An aspartate in a loop of CutA, a bacterial divalent-cation tolerance protein, stands out at this site because both chains of an antibody Fv meet it at once.

The target sequence is: MSHSTRMLFCTCGDEQEASALAHYLIEEKLAACVNIIPKVQSVYEWNGKVESDTELLLIIKTSKLKLQSLKDAIKQKHSYDSPELISFKIDDGLPEYLSWIEAQTK

The starting design is: VH: QVQLVQSGAEVKKPGASVKVSCKAFGYTFTKGGIHWVRQAPGQGLEWVGWINANTGNTNYAQKFQGRVTMTRDTSISTAYMELSRLRSDDTAVYYCARAPLKSNRFDIWGQGTMVTVSS VL: DIQMTQSPSSVSASVGDRVTIACRASESISTLLNWYQQRPGKAPQLLIYAASSLASGVPSRFSGSGSGTDFTLTINSLQPEDFATYYCQQSYSASLTFGGGTKLEIK

A model of the two together, with the target as the first chain:
Amino acid sequence: MSHSTRMLFCTCGDEQEASALAHYLIEEKLAACVNIIPKVQSVYEWNGKVESDTELLLIIKTSKLKLQSLKDAIKQKHSYDSPELISFKIDDGLPEYLSWIEAQTK
Amino acid sequence: QVQLVQSGAEVKKPGASVKVSCKAFGYTFTKGGIHWVRQAPGQGLEWVGWINANTGNTNYAQKFQGRVTMTRDTSISTAYMELSRLRSDDTAVYYCARAPLKSNRFDIWGQGTMVTVSS
Amino acid sequence: DIQMTQSPSSVSASVGDRVTIACRASESISTLLNWYQQRPGKAPQLLIYAASSLASGVPSRFSGSGSGTDFTLTINSLQPEDFATYYCQQSYSASLTFGGGTKLEIK
Repeated sequence: MSHSTRMLFCTCGDEQEASALAHYLIEEKLAACVNIIPKVQSVYEWNGKVESDTELLLIIKTSKLKLQSLKDAIKQKHSYDSPELISFKIDDGLPEYLSWIEAQTK
Repeated sequence: QVQLVQSGAEVKKPGASVKVSCKAFGYTFTKGGIHWVRQAPGQGLEWVGWINANTGNTNYAQKFQGRVTMTRDTSISTAYMELSRLRSDDTAVYYCARAPLKSNRFDIWGQGTMVTVSS
Repeated sequence: DIQMTQSPSSVSASVGDRVTIACRASESISTLLNWYQQRPGKAPQLLIYAASSLASGVPSRFSGSGSGTDFTLTINSLQPEDFATYYCQQSYSASLTFGGGTKLEIK
């Protein structure tokens, strides 16, 4: 059976924000699971300068059904001017797990 | 409580320099930047420049290039703005303001430091 | 630099009125526009960011809208504490700029 599941990457600048976003997404059924990777070195240009900083990476599992609502929630709640939130289609996986993602995001 | 506390008022003569301090409390100082904004009496807000509290990188408004230097000391969570070759139209309240990481909105402001330049 | 033009420069209104303040950018800034409230003798306070998002603790009678070059701040049901000057600020370019301000006086 074909699934319409998505994995998203989102970065945050501090642990409290990362935790708050992750809990909000789960509580509102916008995501089935959020992994928080606590130490990611990010290199980027900001205000005309190359910056380097330590961030947290959220790996968000959701369904296509909730994708737009999830994007809207991150845009509204995230502290960055232009938050990183990029989506990937999950091509394959254990069917029970993919079905669980869809069930949690109904 | 998150706050920024600035050094006290200064009276200077034309040609002198002034250095204003801005001490941060209640958040991780190296996560984000400090902007400096001034307001001449009865006038609007004018952006002076910015410093990344972690890296020390700066960007200044063109008007102040060559006269302003922004620094910070991460060991005491303090940012500094030094303005040199002062003239009477530099008379203003100078604010420091925090921008969170990857953000150019000023969500916390210092109380302001009045700098008066008079001959 | 991106020029920010506010209108009107001042407005008088009564408690309970609806007030709209405009801000125009000289080039598109997407939705990267912030609004600040400055009460007399006080530091500015963030009111709205990203054109329409309310900052923490800001009453719901405040709202913002717009994208590109044209933006508005609306205060529904004006209260006495809303007597202040309001500034827009673009956060799109590395050289940040403010609008000239709009002074709101309560009749």

Structures and changes in binding all come from a computational model, and none is measured. Binder residues are labelled HC (heavy chain) or LC (light chain), and unlabelled residues, such as that aspartate, Asp81, belong to the target. Numbering runs sequentially along each chain. Each design is built on and compared with the best so far, the incumbent.

We begin with HC asparagine 57 to tryptophan, in CDR-H2. The asparagine rests against Lys49 and hydrogen-bonds to Glu51 and the Val50 backbone. Taken on its own, the replacement appears to disfavor predicted binding. No reliable structure emerges, but the bulky indole probably cannot reproduce the amide's bonds.

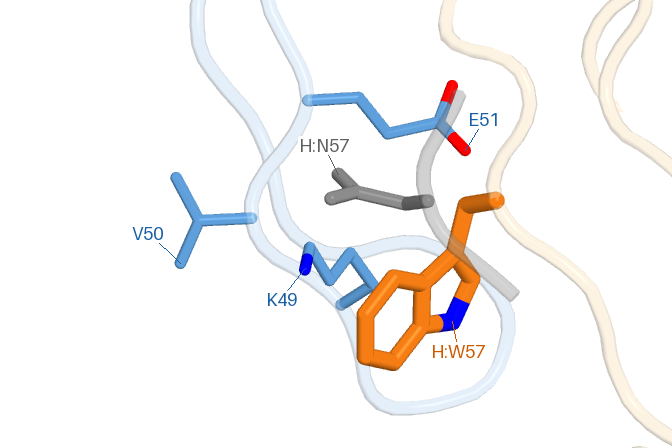
HC asparagine 57 to tryptophan, with the old side chain gray, the new one orange, and target Lys49, Val50 and Glu51 blue. Throughout, dashed lines are the polar contacts of just the one model drawn; only those that persist from model to model count as bonds in the text.

HC asparagine 104 to valine alters a CDR-H3 residue that leans on Trp46, hydrogen-bonds to Asn47 and reaches Asp81 through its backbone. This binder is predicted to grip less firmly than the incumbent. Its placement is uncertain, though valine has no polar group to offer Asn47.

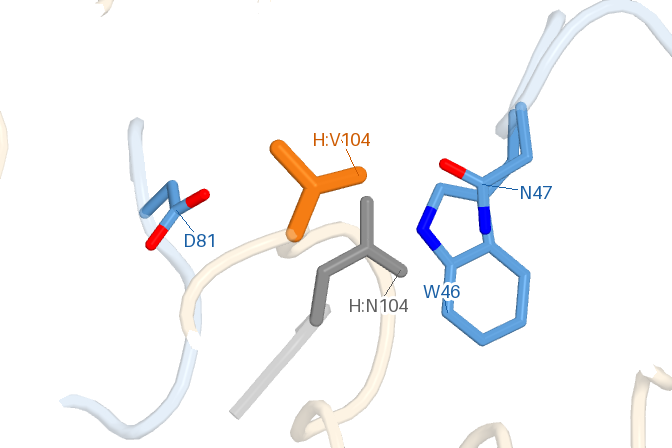
HC asparagine 104 to valine, with Trp46, Asn47 and Asp81.

HC threonine 55 to asparagine changes a CDR-H2 hydrogen-bond partner of Glu51. The replacement leaves predicted affinity about level, so the incumbent stays. Asparagine keeps the bond, which may suffice, although HC Asn52 no longer packs against Glu51 and HC Asn57 loses its bond to Val50.

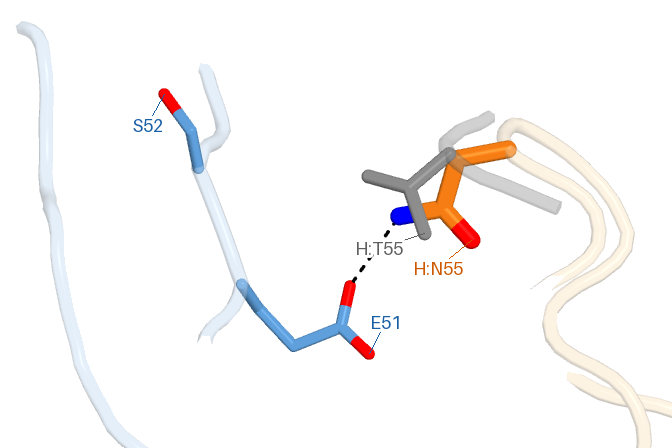
HC threonine 55 to asparagine, beside Glu51 and Ser52.

Next is HC leucine 101 to tyrosine, where the CDR-H3 leucine lies against Asp53 and Tyr80. Once it is introduced, the modelled interaction weakens. The geometry is unresolved, but the larger, rigid ring may not fit.

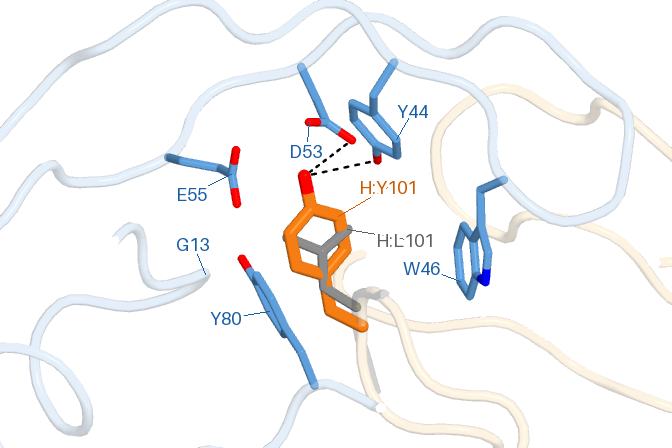
HC leucine 101 to tyrosine, among target residues including Asp53 and Tyr80.

HC threonine 55 to lysine puts a positive charge where the threonine bonds to Glu51. On its own, it appears to disfavor binding in the model. No dependable structure results. Lysine may be too long for this contact, even with an opposite charge nearby.

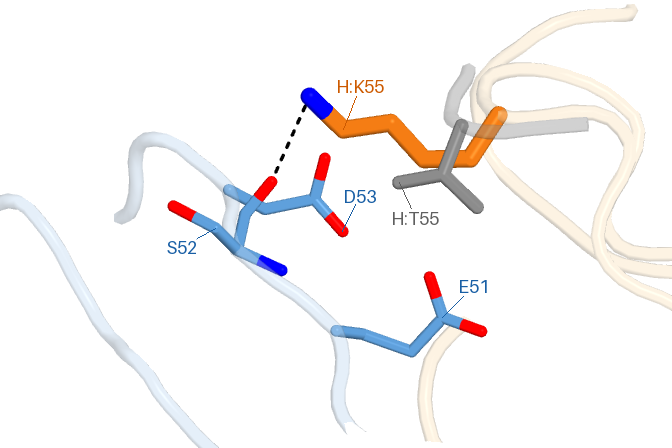
HC threonine 55 to lysine, with Glu51, Ser52 and Asp53.

HC asparagine 57 to glycine removes the side chain that meets Lys49, Val50 and Glu51. The resulting binder is expected to hold less firmly. It cannot be placed with confidence, but since glycine and tryptophan both fall short, the missing amide is a likelier cause than size alone.

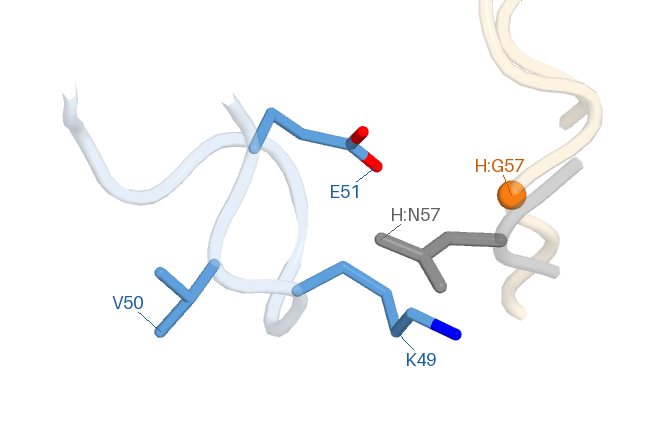
HC asparagine 57 to glycine, with Lys49, Val50 and Glu51.

HC serine 103 to phenylalanine replaces a CDR-H3 residue hydrogen-bonded to Asp81. The replacement compromises predicted affinity. Its contacts are uncertain, though a large nonpolar ring plausibly crowds the target loop.

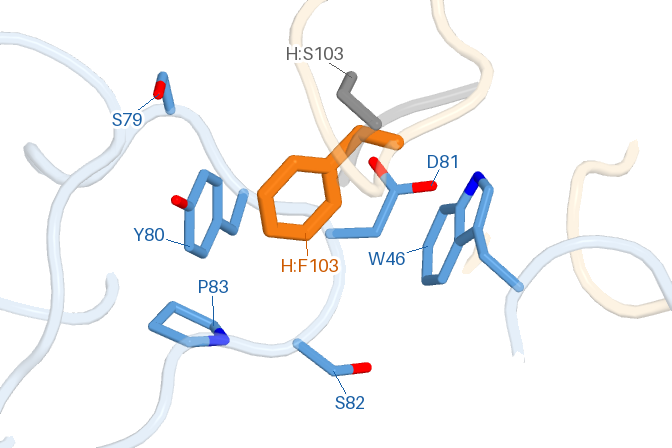
HC serine 103 to phenylalanine, overlaid on the incumbent's pose near Trp46, Tyr80 and Asp81.

LC serine 53 to arginine changes a CDR-L2 residue that only grazes Gln76. With arginine in place, the predicted interaction strengthens greatly, and this design becomes the incumbent. The arginine hydrogen-bonds to the backbones of Lys75, Gln76, Lys77 and His78 and lies against Gln76 and Lys77. A target helix ends here, and its exposed carbonyls probably suit the positive guanidinium group. That apparently outweighs losing the bonds from HC Ser103 to Asp81 and LC Tyr49 to Gln76, along with the packing of HC Arg105 against Ser79.

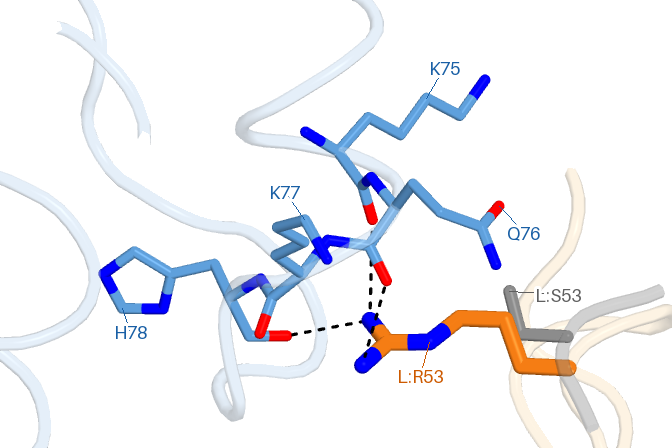
LC serine 53 to arginine, with Lys75, Gln76, Lys77 and His78.

LC serine 91 to glycine and LC serine 93 to glutamate come together in CDR-L3, where the serines brush Asp81 and Asn47, respectively. As a pair, they appear to favor predicted binding, and both are carried forward. The glycine still only skims Asp81, and the glutamate has no steady partner. HC Trp50 gains packing against Lys49 and Glu51, while HC Lys31 and HC Leu101 lose contacts with Asp53, and LC Arg53 its packing against Lys77. These shifts do not clearly explain the gain, and neither replacement can be credited alone.

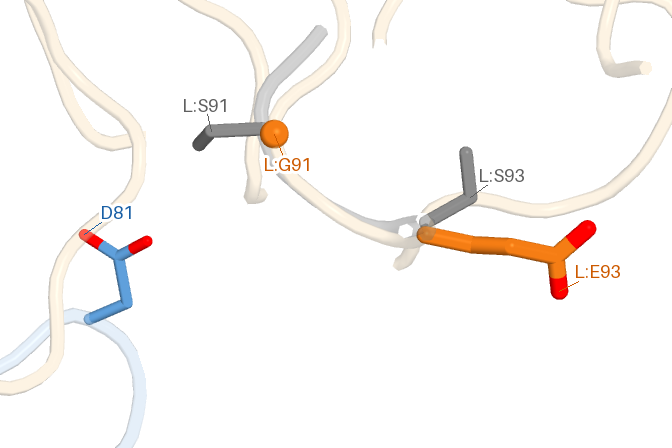
LC serine 91 to glycine and LC serine 93 to glutamate, with Asp81.

Consider HC lysine 102 to leucine. This CDR-H3 lysine lies against Tyr44 and Tyr80, forms a salt bridge with Glu55 and bonds backbone to backbone with Asp81. The replacement yields a binder predicted to grip far less firmly. No trustworthy structure emerges, but leucine offers hydrocarbon without charge, so the missing salt bridge is a likely cause.

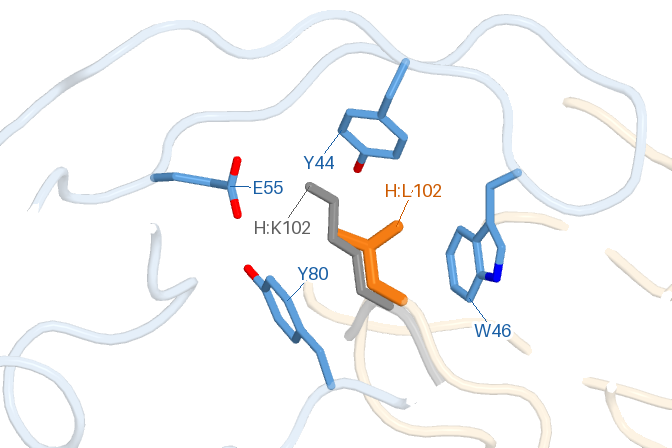
HC lysine 102 to leucine, with Tyr44, Trp46, Glu55 and Tyr80.

HC threonine 55 to lysine now accompanies HC asparagine 104 to tyrosine. The threonine meets Glu51, and the asparagine meets Trp46, Asn47 and Asp81. The pair severely compromises computed affinity. The arrangement is unresolved, and either large side chain could disrupt a close polar contact.

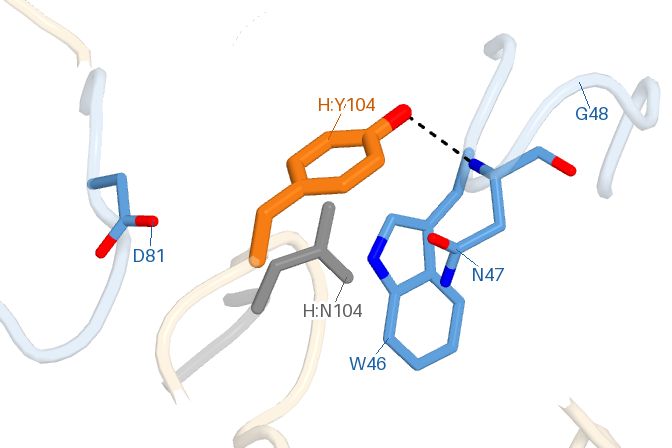
HC asparagine 104 to tyrosine, with Trp46, Asn47, Gly48 and Asp81.

Another design combines HC asparagine 54 to leucine with LC alanine 94 to glutamate. The asparagine lightly touches Ser52 and Asp53, and the alanine sits against Asn47. Once both are introduced, the modelled interaction weakens. Leucine packs against Asp53 and glutamate against Asn47 and Gly48, but the new carboxylate lies near Glu45. Repulsion may contribute, as may the lost bond from HC Asn59 to the Asn47 backbone.

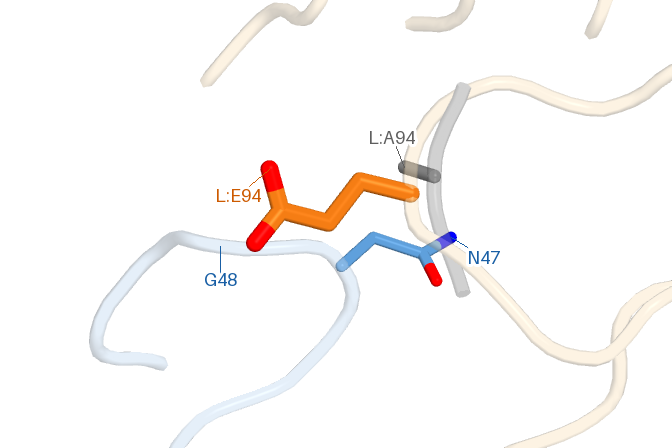
LC alanine 94 to glutamate, beside Asn47 and Gly48.

HC asparagine 104 to serine shortens the side chain that meets Trp46 and Asn47. Taken alone, it appears to disfavor predicted binding. The backbone bond to Asp81 survives, but the contacts with Trp46 and Asn47 go, suggesting that polarity without reach is insufficient.

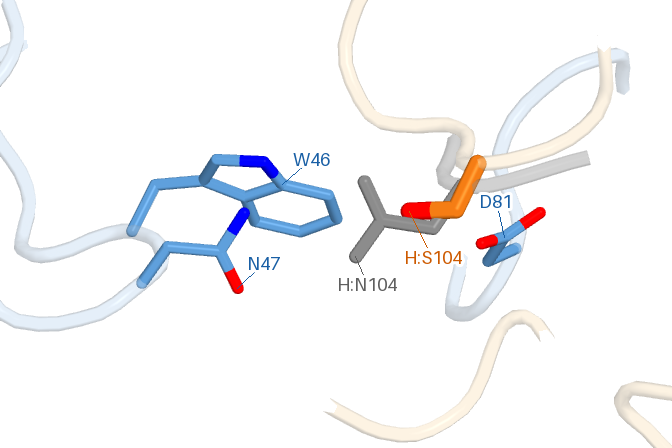
HC asparagine 104 to serine, with Trp46, Asn47 and Asp81.

HC threonine 55 to serine trims a methyl group from this partner of Glu51. The binder is predicted to grip more firmly and becomes the incumbent. Serine keeps the hydrogen bond, while HC Trp50 stops packing against Glu51. A smaller donor may settle more easily, but the contacts do not explain the gain.

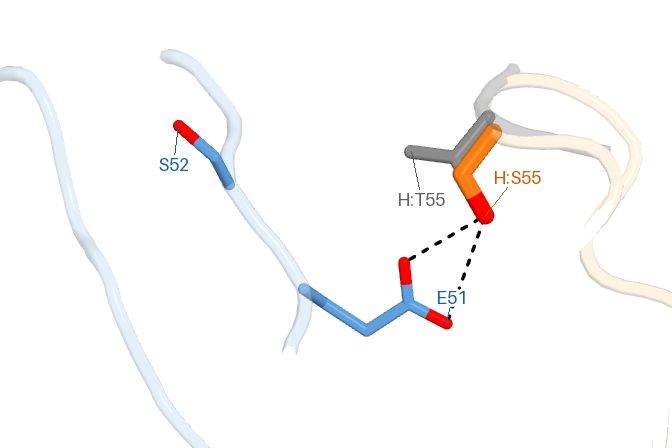
HC threonine 55 to serine, beside Glu51 and Ser52.

HC histidine 35 to leucine, in CDR-H1, is paired with HC serine 55 to histidine. The original histidine scarcely reaches Asn47, and the serine bonds to Glu51. Together the replacements lower predicted affinity. Leucine makes no lasting target contact, and the new histidine bonds to the Ser52 backbone instead of Glu51. That exchange may be costly, though the effects cannot be separated.

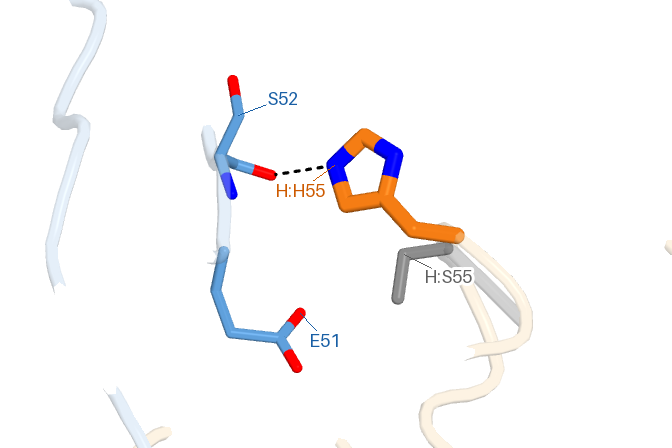
HC serine 55 to histidine, beside Glu51 and Ser52.

HC lysine 102 to glycine and LC arginine 53 to asparagine change both the partner of Tyr44, Glu55 and Tyr80 and the residue at the helix end. With both introduced, the computed interaction weakens sharply. No reliable placement is found. Glycine cannot form the salt bridge, and asparagine probably cannot span the same carbonyls.

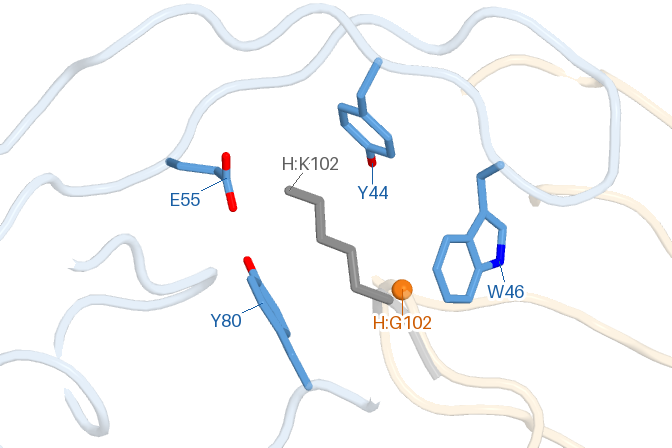
HC lysine 102 to glycine, overlaid on the incumbent's pose with Tyr44, Trp46, Glu55 and Tyr80.

HC asparagine 57 to tyrosine replaces an amide that now packs against Lys49 and Glu51 while bonding to Glu51 and the Val50 backbone. By itself, it appears to disfavor modelled binding. The ring lies against these same residues without hydrogen-bonding to them, and HC Ser55 also loses its bond to Glu51. Packing seems a poor substitute for polar contacts along this strand.

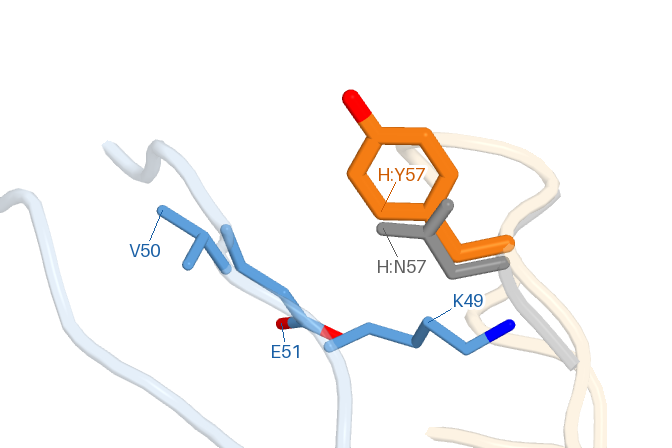
HC asparagine 57 to tyrosine, with Lys49, Val50 and Glu51.

HC asparagine 104 to aspartate keeps the shape of the residue touching Trp46, Asn47 and Asp81 but adds a negative charge. This binder is predicted to grip far less firmly. Of those contacts, only the backbone bond to Asp81 remains, and the new carboxylate sits near that residue's own. Repulsion probably explains why the penalty is larger than with serine.

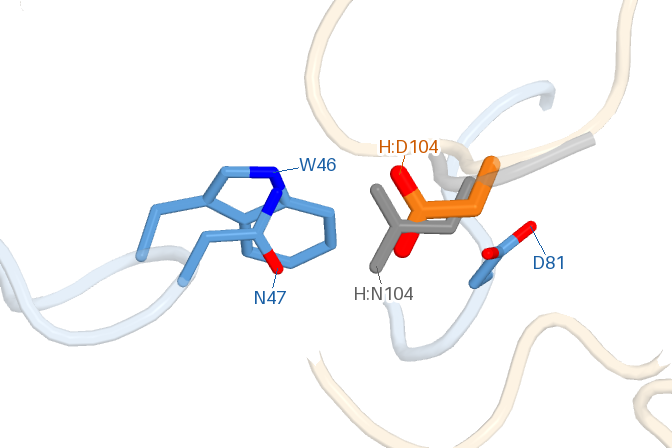
HC asparagine 104 to aspartate, with Trp46, Asn47 and Asp81.

The best design overall carries HC threonine 55 to serine, LC serine 53 to arginine, LC serine 91 to glycine and LC serine 93 to glutamate. Its interface is confidently modelled, and its predicted binding ranks far above that of the start.

Its sequence is: VH: QVQLVQSGAEVKKPGASVKVSCKAFGYTFTKGGIHWVRQAPGQGLEWVGWINANSGNTNYAQKFQGRVTMTRDTSISTAYMELSRLRSDDTAVYYCARAPLKSNRFDIWGQGTMVTVSS VL: DIQMTQSPSSVSASVGDRVTIACRASESISTLLNWYQQRPGKAPQLLIYAASRLASGVPSRFSGSGSGTDFTLTINSLQPEDFATYYCQQGYEASLTFGGGTKLEIK

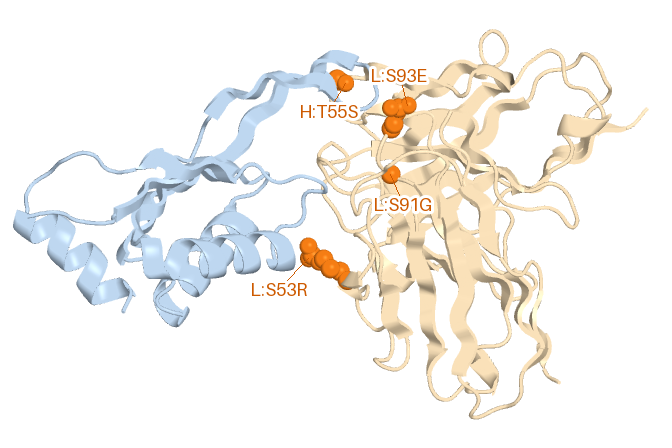
The whole complex, with the target pale blue, the binder pale orange, and side chains that differ from the start as orange spheres.

Against this target, the predictions favor long, positive side chains in specific places: arginine at LC 53 for the backbone from Lys75 to His78, and lysine at HC 102 for Glu55 and the neighboring tyrosines. They favor neutral asparagines at HC 57, facing Val50 and Glu51, and at HC 104, facing Trp46 and Asn47. HC 55 does best with a small hydrogen-bond donor to Glu51, preferably serine. Leucine suits HC 101, and LC Gly91 with LC Glu93 is supported only as a pair. The predictions argue against aromatic bulk at HC 57, 101 and 103, lysine at HC 55, loss of either asparagine's amide, and negative charge beside Asp81 or, more tentatively, Glu45.